# Nanobody substitutions against a ribosome hibernation promoting factor

The target is ribosome hibernation promoting factor from a Leptospiraceae bacterium.

Target sequence: MDISYHWHNVEQSDAIEDYTNKKIQKLADHFSSLMSAVVRFKVEKLDQFVELAIDADGHQFIASERDHDLYAAIDLAEEKLEKQIRRHKEKHLSKRHRPRNP

Starting nanobody, numbered sequentially along the chain: QVQLQESGGGLVQAGGSLRLSCAASGRTDGLLVMAWFRQTPGKEREFVAAIYLGNDITLYADSVKGRLTISRGNAKNTVSLQMNVLKPDDTAVYYCAATERREGDDMDYWGQGTQVTVSS

Predicted starting complex, target first:
């Protein structure tokens, strides 16, 4: 799995990247193909932002959040992505299992 | 509900150093950000530095980067501002501020301020 980190107007943190790696790996377990992720952290005035973008199985999933606690923003962004992925999987499984009238 | 007390201000020569401290008391368990602002007469209060209490990330105004350092103090809910290579333009009243808000630039609590004077 390939994860790229970008930090704008805020210094890089190994602890935050390690935390985010674990969140992305949890999301990645929903897919069977190779995937990539781009994580962008920035600060504008006092707000801390995260954008998580995952490319997997020919689809891109993106979520952004802000919070004065960047760990909380990461949790919220991961939660948003998990919902998108679950809806995507449900549509894929539903199409494969939809019965045909004989 | 939260009181902020600054200390450590004073008179210092240009090129010198000074350390400010701010202690938060009261119901402090919800604080997310502690920050320093400064103001000179006739100008708007300006941001200096902040520390995010949940992750210890720090943020600085461009005018002070590399010279001023915000950090946690020795006591719980205390922050310090280490001020090095001081310039006359750093002369101001320095205010401690704090917020419980999860977003935005507004501060909920303000100290009374401590004067820093940098002579030529």
């Amino acid at each position: 799995m390939d994860i790229s980190y970008h930090w704008h107007n805020v210094e890089q943190s190994d602890a935050i990247e390690d935390y985010t790696n674990k969140k992305i790996q949890k999301l990645a377990d929903h897919f069977s193909s190779l995937m990539s992720a781009v994580v962008r952290f920035k600060v504008e005035k006092l707000d801390q932002f995260v954008e998580l973008a995952i490319d997997a199985d020919g689809h891109q999933f993106i979520a952004s959040e802000r919070d004065h606690d960047l760990y909380a923003a990461i949790d919220l962004a991961e939660e948003k992505l998990e919902k998108q992925i679950r809806r995507h999987k449900e549509k894929h499984l539903s199409k494969r299992h939809r019965p045909r009238n004989p | 509900q939260v009181q902020l007390q600054e200390s450590g201000g004073g008179l210092v020569q240009a090129g010198g150093s000074l350390r400010l401290s701010c202690a938060a008391s009261g119901r402090t368990d919800g604080l997310l950000v502690m920050a320093w602002f400064r103001q000179t007469p006739g100008k708007e209060r300006e941001f200096v530095a902040a520390i995010y209490l949940g992750n210890d990330i720090t943020l600085y105004a461009d005018s002070v980067k590399g010279r001023l350092t915000i950090s946690r103090g020795n006591a719980k809910n205390t922050v310090s501002l280490q001020m090095n290579v001081l310039k006359p333009d750093d002369t101001a009243v320095y205010y401690c501020a704090a917020t419980e808000r999860r977003e935005g630039d507004d501060m909920d609590y303000w100290g009374q301020g401590t004067q820093v004077t940098v002579s030529s």

Structures and outcomes are all computed: a score of the modelled interface, rather than an experiment, decides each comparison.

## 1. G54D + I57W + R101L

In the binder's CDR2, G54 grazes target D69 and Y71, while I57 rests against target V10, I16 and L70. In CDR3, the backbone of R101 hydrogen-bonds to target H68.

Together, the substitutions are predicted to weaken binding greatly, so the start remains the running best. The nanobody docks differently: W57 meets target H30, R86 and K89 and hydrogen-bonds to E82, while D54 and L101 find no lasting contact. No single substitution can be blamed.

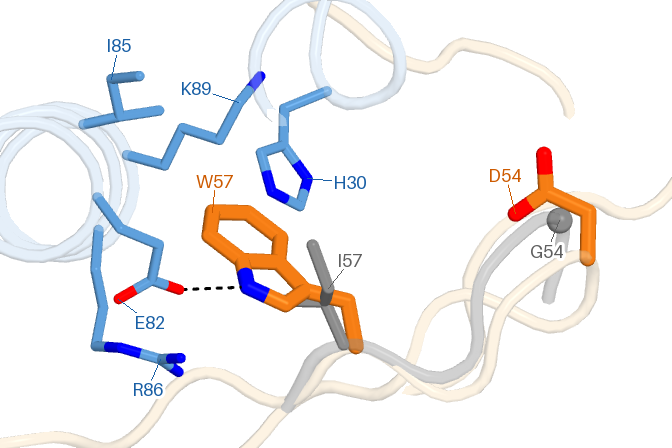
I57W and G54D with target H30, E82, R86 and K89; old side chains are gray, new ones orange and target residues blue. Dashes in these pictures mark polar contacts in a single prediction; the description keeps to bonds found in a majority of the models.

## 2. N55G + E103R + D105N

N55 in CDR2 hydrogen-bonds to target Q48 and touches Y71. In CDR3, E103 forms a salt bridge with target R66, and D105 lies against target K45 while hydrogen-bonding to the L46 backbone.

This variant is expected to be a stronger binder and becomes the running best. G55 only brushes Y71, and N105 keeps the aspartate's contacts. R103 pairs with target E65 and hydrogen-bonds to the backbone of R66, lying against that residue despite their like charges. Removing two acids may suit this acid-rich surface, though the contributions are not separated.

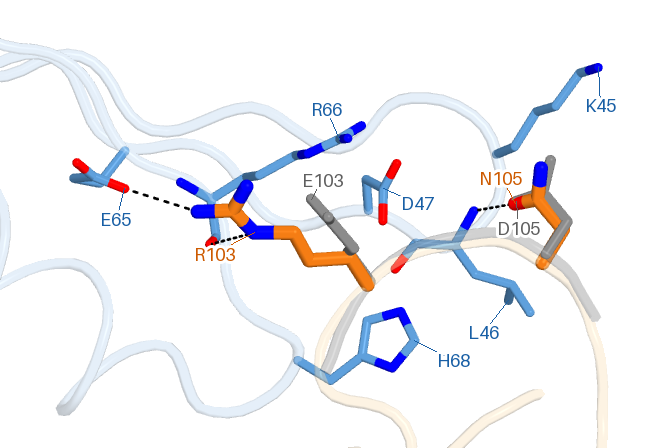
E103R and D105N beside target K45, L46, E65 and R66.

## 3. R103Y

Binder R103 bridges to target E65 and contacts both the side chain and backbone of R66.

Tyrosine is predicted to be neutral and is not kept. It still leans on R66 but loses the salt bridge and hydrogen bond. Those bonds may add little, or relief of the repulsion between arginines may offset their loss.

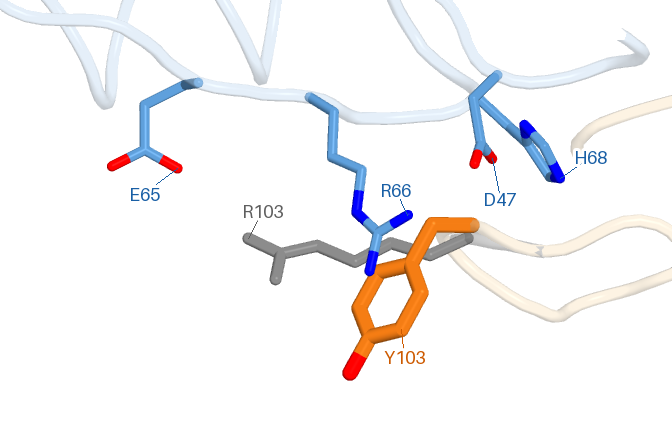
R103Y beside target E65 and R66.

## 4. G55W

Binder G55 makes only a glancing contact with target Y71.

The tryptophan variant is far inferior by the score. W55 lies against target D69 and Y71, but binder I57 loses its contact with target L70. The large ring probably keeps CDR2 from settling against the surface.

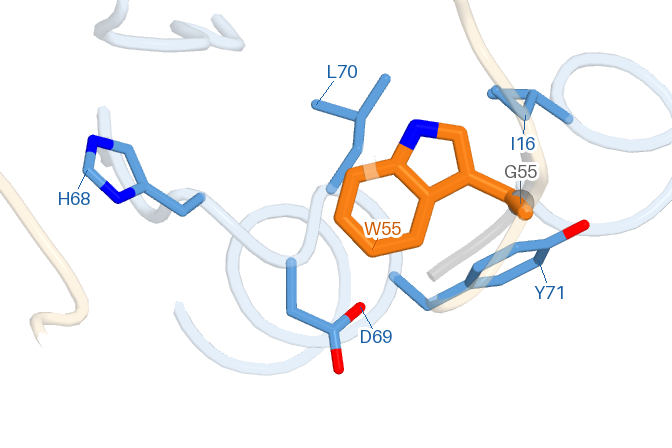
G55W among target D69, L70 and Y71.

## 5. Y52F

Y52 in CDR2 sits against target L46, Q48 and H68 and hydrogen-bonds to the L46 backbone.

Removing its hydroxyl is predicted to weaken binding, and tyrosine stays. F52 retains the ring contacts and binder N105 gains one with L46, but the hydrogen bond from position 52 disappears. That bond is the likely value of tyrosine here.

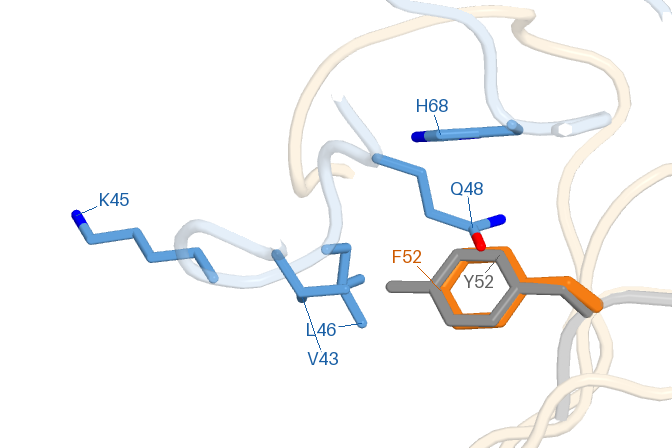
Y52F beside target L46, Q48 and H68.

## 6. G55V + R101L + R102K

Binder G55 skims target Y71, and R101 bonds to target H68 through its backbone. R102 in CDR3 lies against target D67, forms a salt bridge with it and shares a backbone hydrogen bond with H68.

The combination is predicted to be strongly deleterious and is dropped. The model cannot place the nanobody reliably, so no contacts explain the loss. R101L has now appeared in two much weaker predictions, but never alone.

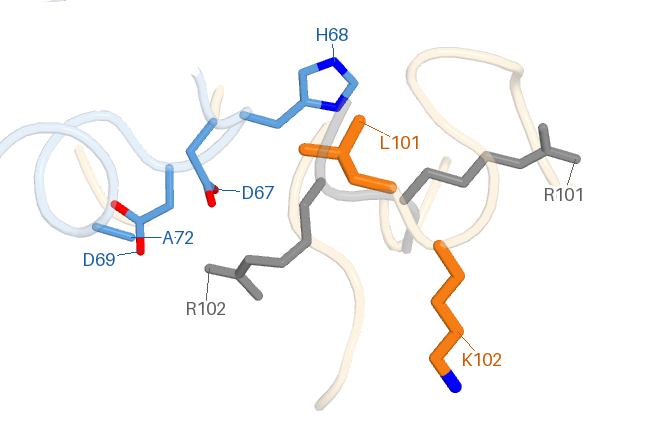
R102K and R101L near target D67, H68 and D69.

## 7. G104K

The backbone of G104 in CDR3 hydrogen-bonds to target D47 and H68.

With lysine, the nanobody is expected to be a much weaker binder, and no dependable docking emerges. Glycine stays. Its lack of a side chain may be what lets the loop approach both partners.

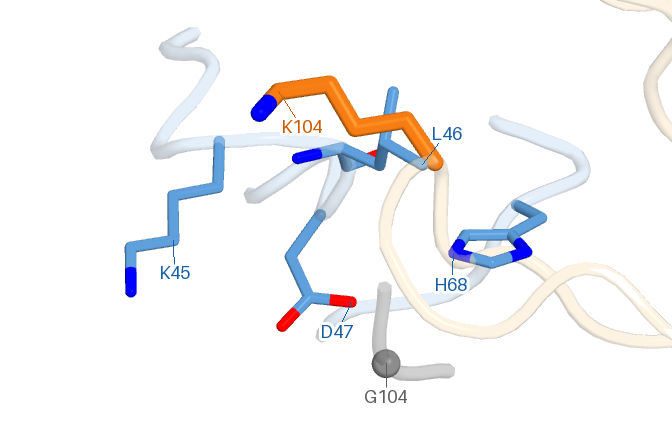
G104K near target D47 and H68.

## 8. Y52L + G54A + R102K

Binder Y52 contacts target L46, Q48 and H68, and G54 lightly touches target D69, L70 and Y71. Binder R102 holds target D67 and the H68 backbone.

These substitutions are predicted to weaken binding sharply, and the placement becomes uncertain. None is kept. Y52L is a plausible contributor, since it removes the ring as well as the hydroxyl that mattered in trial 5.

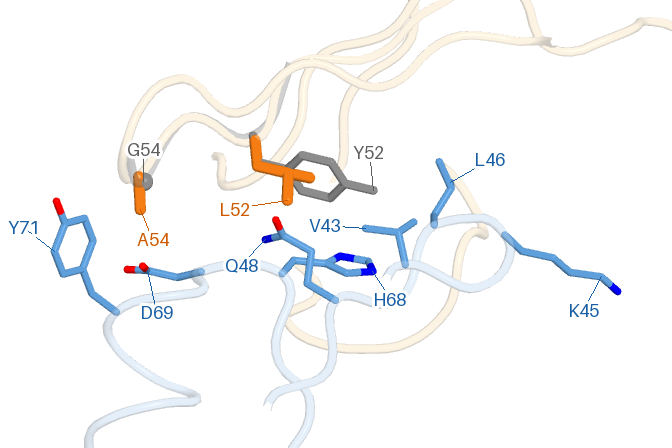
Y52L and G54A near target L46, Q48, H68, D69 and Y71.

## 9. V33I

V33 in CDR1 rests against target H68.

Isoleucine leaves predicted binding about the same, so valine stays. I33 touches the same histidine, suggesting that the extra carbon fits but finds nothing new.

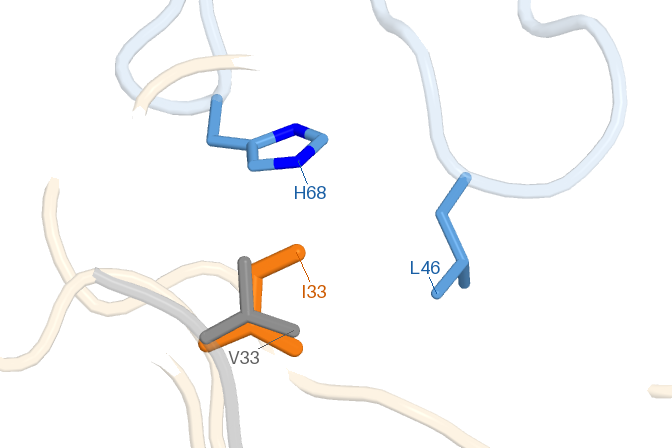
V33I beside target L46 and H68.

## 10. G54K

Binder G54 lies at the fringe of target D69, L70 and Y71.

The lysine variant is superior by the score and becomes the running best. K54 settles against D69, and binder R102 gains a salt bridge to that same aspartate. Added contact and positive charge beside an acidic loop probably account for the gain, although K54 makes no salt bridge itself.

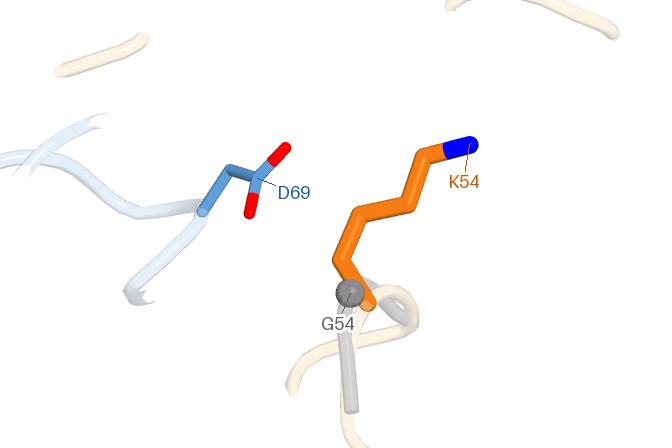
G54K beside target D69.

## 11. I57L

In the running best, binder I57 rests on target L70.

Leucine is predicted to be neutral and is not adopted. It makes only faint contacts with target E11, S13, Q48 and L70, so a snug fit at this position seems to matter little.

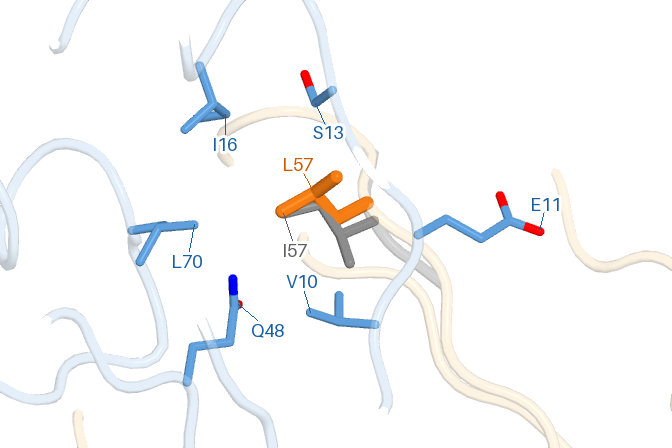
I57L among target E11, S13, Q48 and L70.

## 12. R103K

Binder R103 pairs with target E65 and lies along R66, bonding to its backbone.

The lysine variant is level by the score, and arginine stays. K103 keeps the contact and like-charge proximity with R66 but loses both polar bonds. As with tyrosine, those bonds appear dispensable.

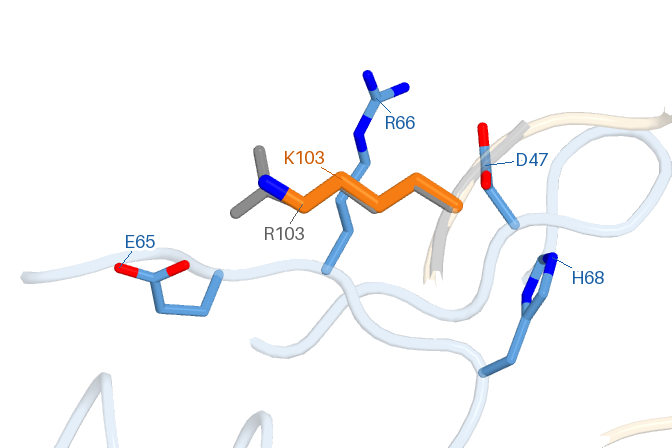
R103K beside target E65 and R66.

## 13. R102I + R103S + N105V

Binder R102 bridges to target D67 and D69 and bonds to the H68 backbone. R103 engages target E65 and R66, while N105 contacts target K45 and the L46 backbone.

This variant is expected to be a far weaker binder and is discarded. It has no reliable modelled position. Losing two positive charges and a polar amide together may strip CDR3 of too much complementarity, but the individual effects are unknown.

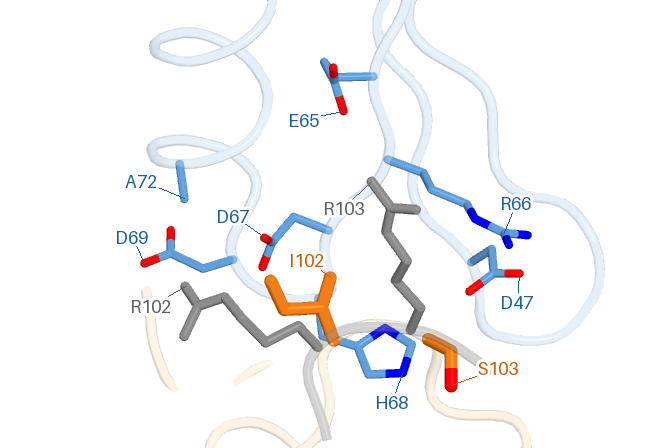
R102I and R103S near target E65, R66, D67, H68 and D69.

## 14. G104S

Binder G104 makes backbone hydrogen bonds to target D47 and H68.

Serine is predicted to be strongly deleterious, so glycine remains. S104 keeps the bond to H68 but loses the one to D47. Binder R103 gains a salt bridge to target D67, while R102 loses its bridge to D69. Even a small side chain appears to disturb how the loop sits.

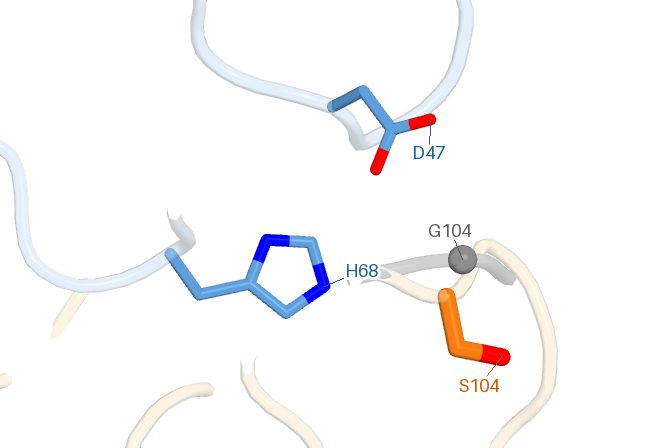
G104S beside target D47 and H68.

## 15. V33I + R102K + R103Q

Binder V33 touches target H68, R102 engages target D67, H68 and D69, and R103 contacts target E65 and R66.

The set is predicted to be neutral, and the running best stands. I33 still meets H68, and K102 preserves the D67 salt bridge and H68 backbone bond. Q103 lies against R66 and hydrogen-bonds to it. The bridges to D69 and E65 go, as does binder I57's contact with L70. Lysine seems workable at 102, which points toward the other substitutions in trials 6 and 8.

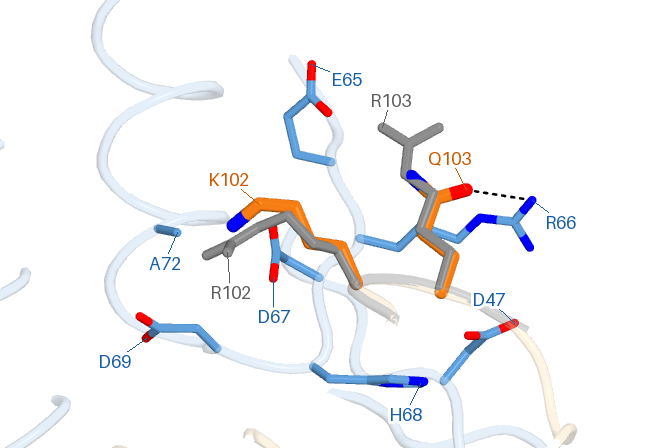
R103Q and R102K beside target E65, R66, D67 and H68.

## 16. G55D

Binder G55 has just a slight contact with target Y71.

Aspartate is predicted to strengthen binding, giving a new running best. D55 hydrogen-bonds to target Q48 and the L70 backbone and nestles against L70 and Y71. Binder R101 also regains its backbone bond to H68. These gains apparently outweigh the like charge of nearby target D69. Unlike tryptophan, a short hydrogen-bond acceptor seems to fit this spot.

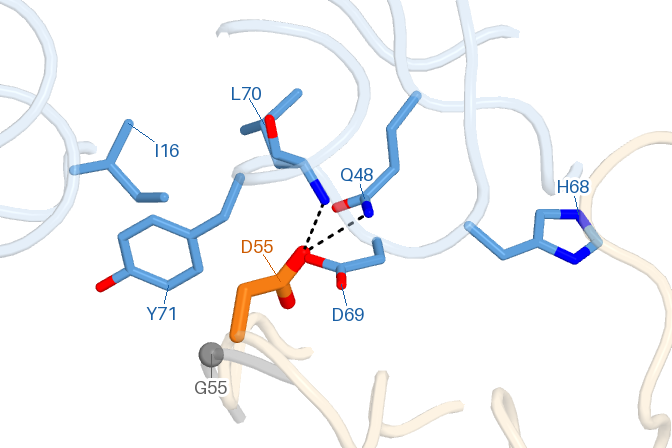
G55D among target Q48, D69, L70 and Y71.

## 17. N105D

Binder N105 lies against target K45 and hydrogen-bonds to the L46 backbone.

Restoring the original aspartate has no clear effect on predicted binding, and asparagine stays. The contacts are unchanged, with no salt bridge to K45. This suggests that D105N contributed little in trial 2.

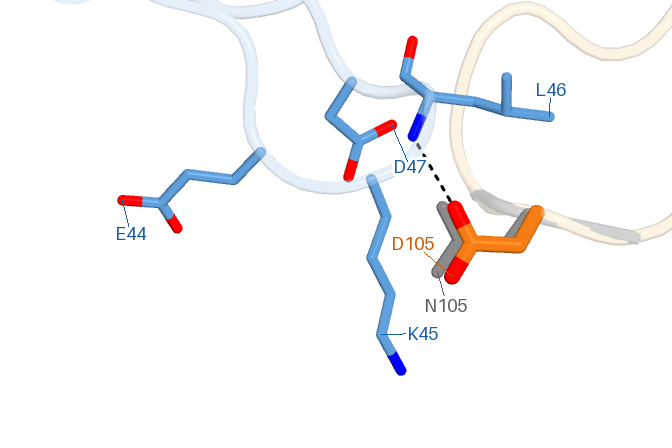
N105D beside target K45 and L46.

## 18. G104L

Binder G104 links CDR3 to target D47 and H68 through its backbone.

The leucine variant is markedly inferior by the score and is not kept. L104 touches target L46 and bonds to the H68 backbone, but the nanobody shifts. Binder L32 and V33 leave H68, and Y52 loses its hydrogen bond to L46. New contacts from binder F37, F47 and D55 to target L46, K45 and A15, respectively, do not compensate. All three replacements at 104 suggest that the site cannot accommodate a side chain.

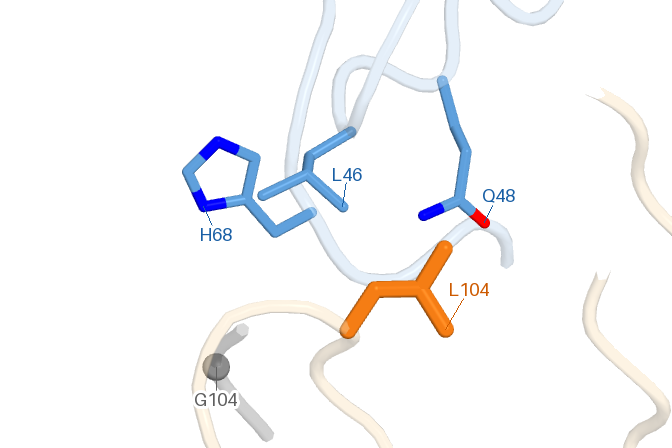
G104L near target L46, Q48 and H68.

## 19. R103D

Binder R103 forms a salt bridge with target E65 and runs alongside R66.

Aspartate is predicted to weaken binding severely and is not adopted. The nanobody docks another way, with D103 hydrogen-bonding to target S32 and, through its backbone, to K89, close to the like charge of target D57. A short acid may be repelled by E65 and D67 at the original site. That would fit the tolerance of tyrosine, lysine and glutamine, and hints that removing E103 helped in trial 2.

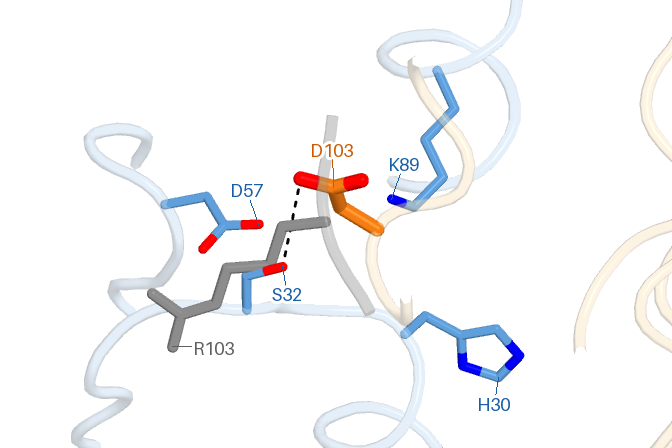
R103D with target S32, D57 and K89.

## The best design and what the target favors

The overall best comes from trial 16 and carries G54K + N55D + E103R + D105N relative to the start. Its interface is modelled with confidence, and it is expected to be a much stronger binder than the starting nanobody.

Final sequence: QVQLQESGGGLVQAGGSLRLSCAASGRTDGLLVMAWFRQTPGKEREFVAAIYLKDDITLYADSVKGRLTISRGNAKNTVSLQMNVLKPDDTAVYYCAATERRRGNDMDYWGQGTQVTVSS

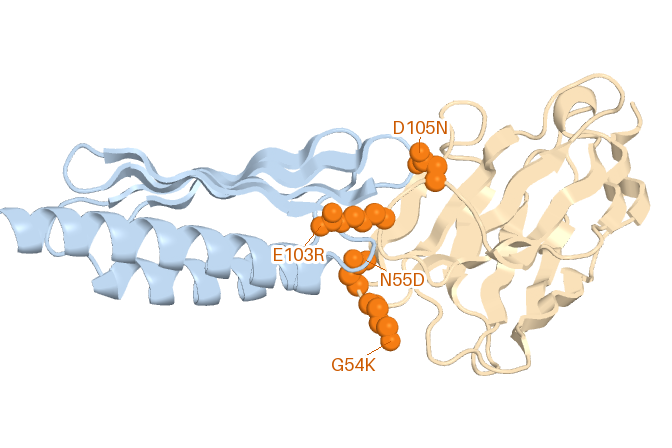
The final complex, with the target pale blue, the binder pale orange and side chains that differ from the start as orange spheres.

The predictions favor a binder centred on target L46 and H68 and their neighbouring residues. Binder L32 and V33 cover H68, while framework F47 and CDR2 L59 cover L46; of these, only position 33 is varied, and it accepts isoleucine. Tyrosine at 52 spans both target residues, with its hydroxyl bonded to the L46 backbone. Nearby, the preferred pair is lysine at 54, against target D69, and aspartate at 55, bonded to target Q48 and the L70 backbone. Position 57 takes isoleucine or leucine.

In CDR3, the predictions favor glycine at 104 and backbone hydrogen bonds from 101, 102 and 104 to target H68. A basic side chain at 102 pairs with target D67. Position 103 accepts several long or large, non-acidic side chains against target R66, and 105 takes asparagine or aspartate.

The changes to avoid, by these predictions, are adding a side chain at 104, removing the hydroxyl at 52, and placing tryptophan at 55 or aspartate at 103. R101L also deserves caution, though it is only tested in combination.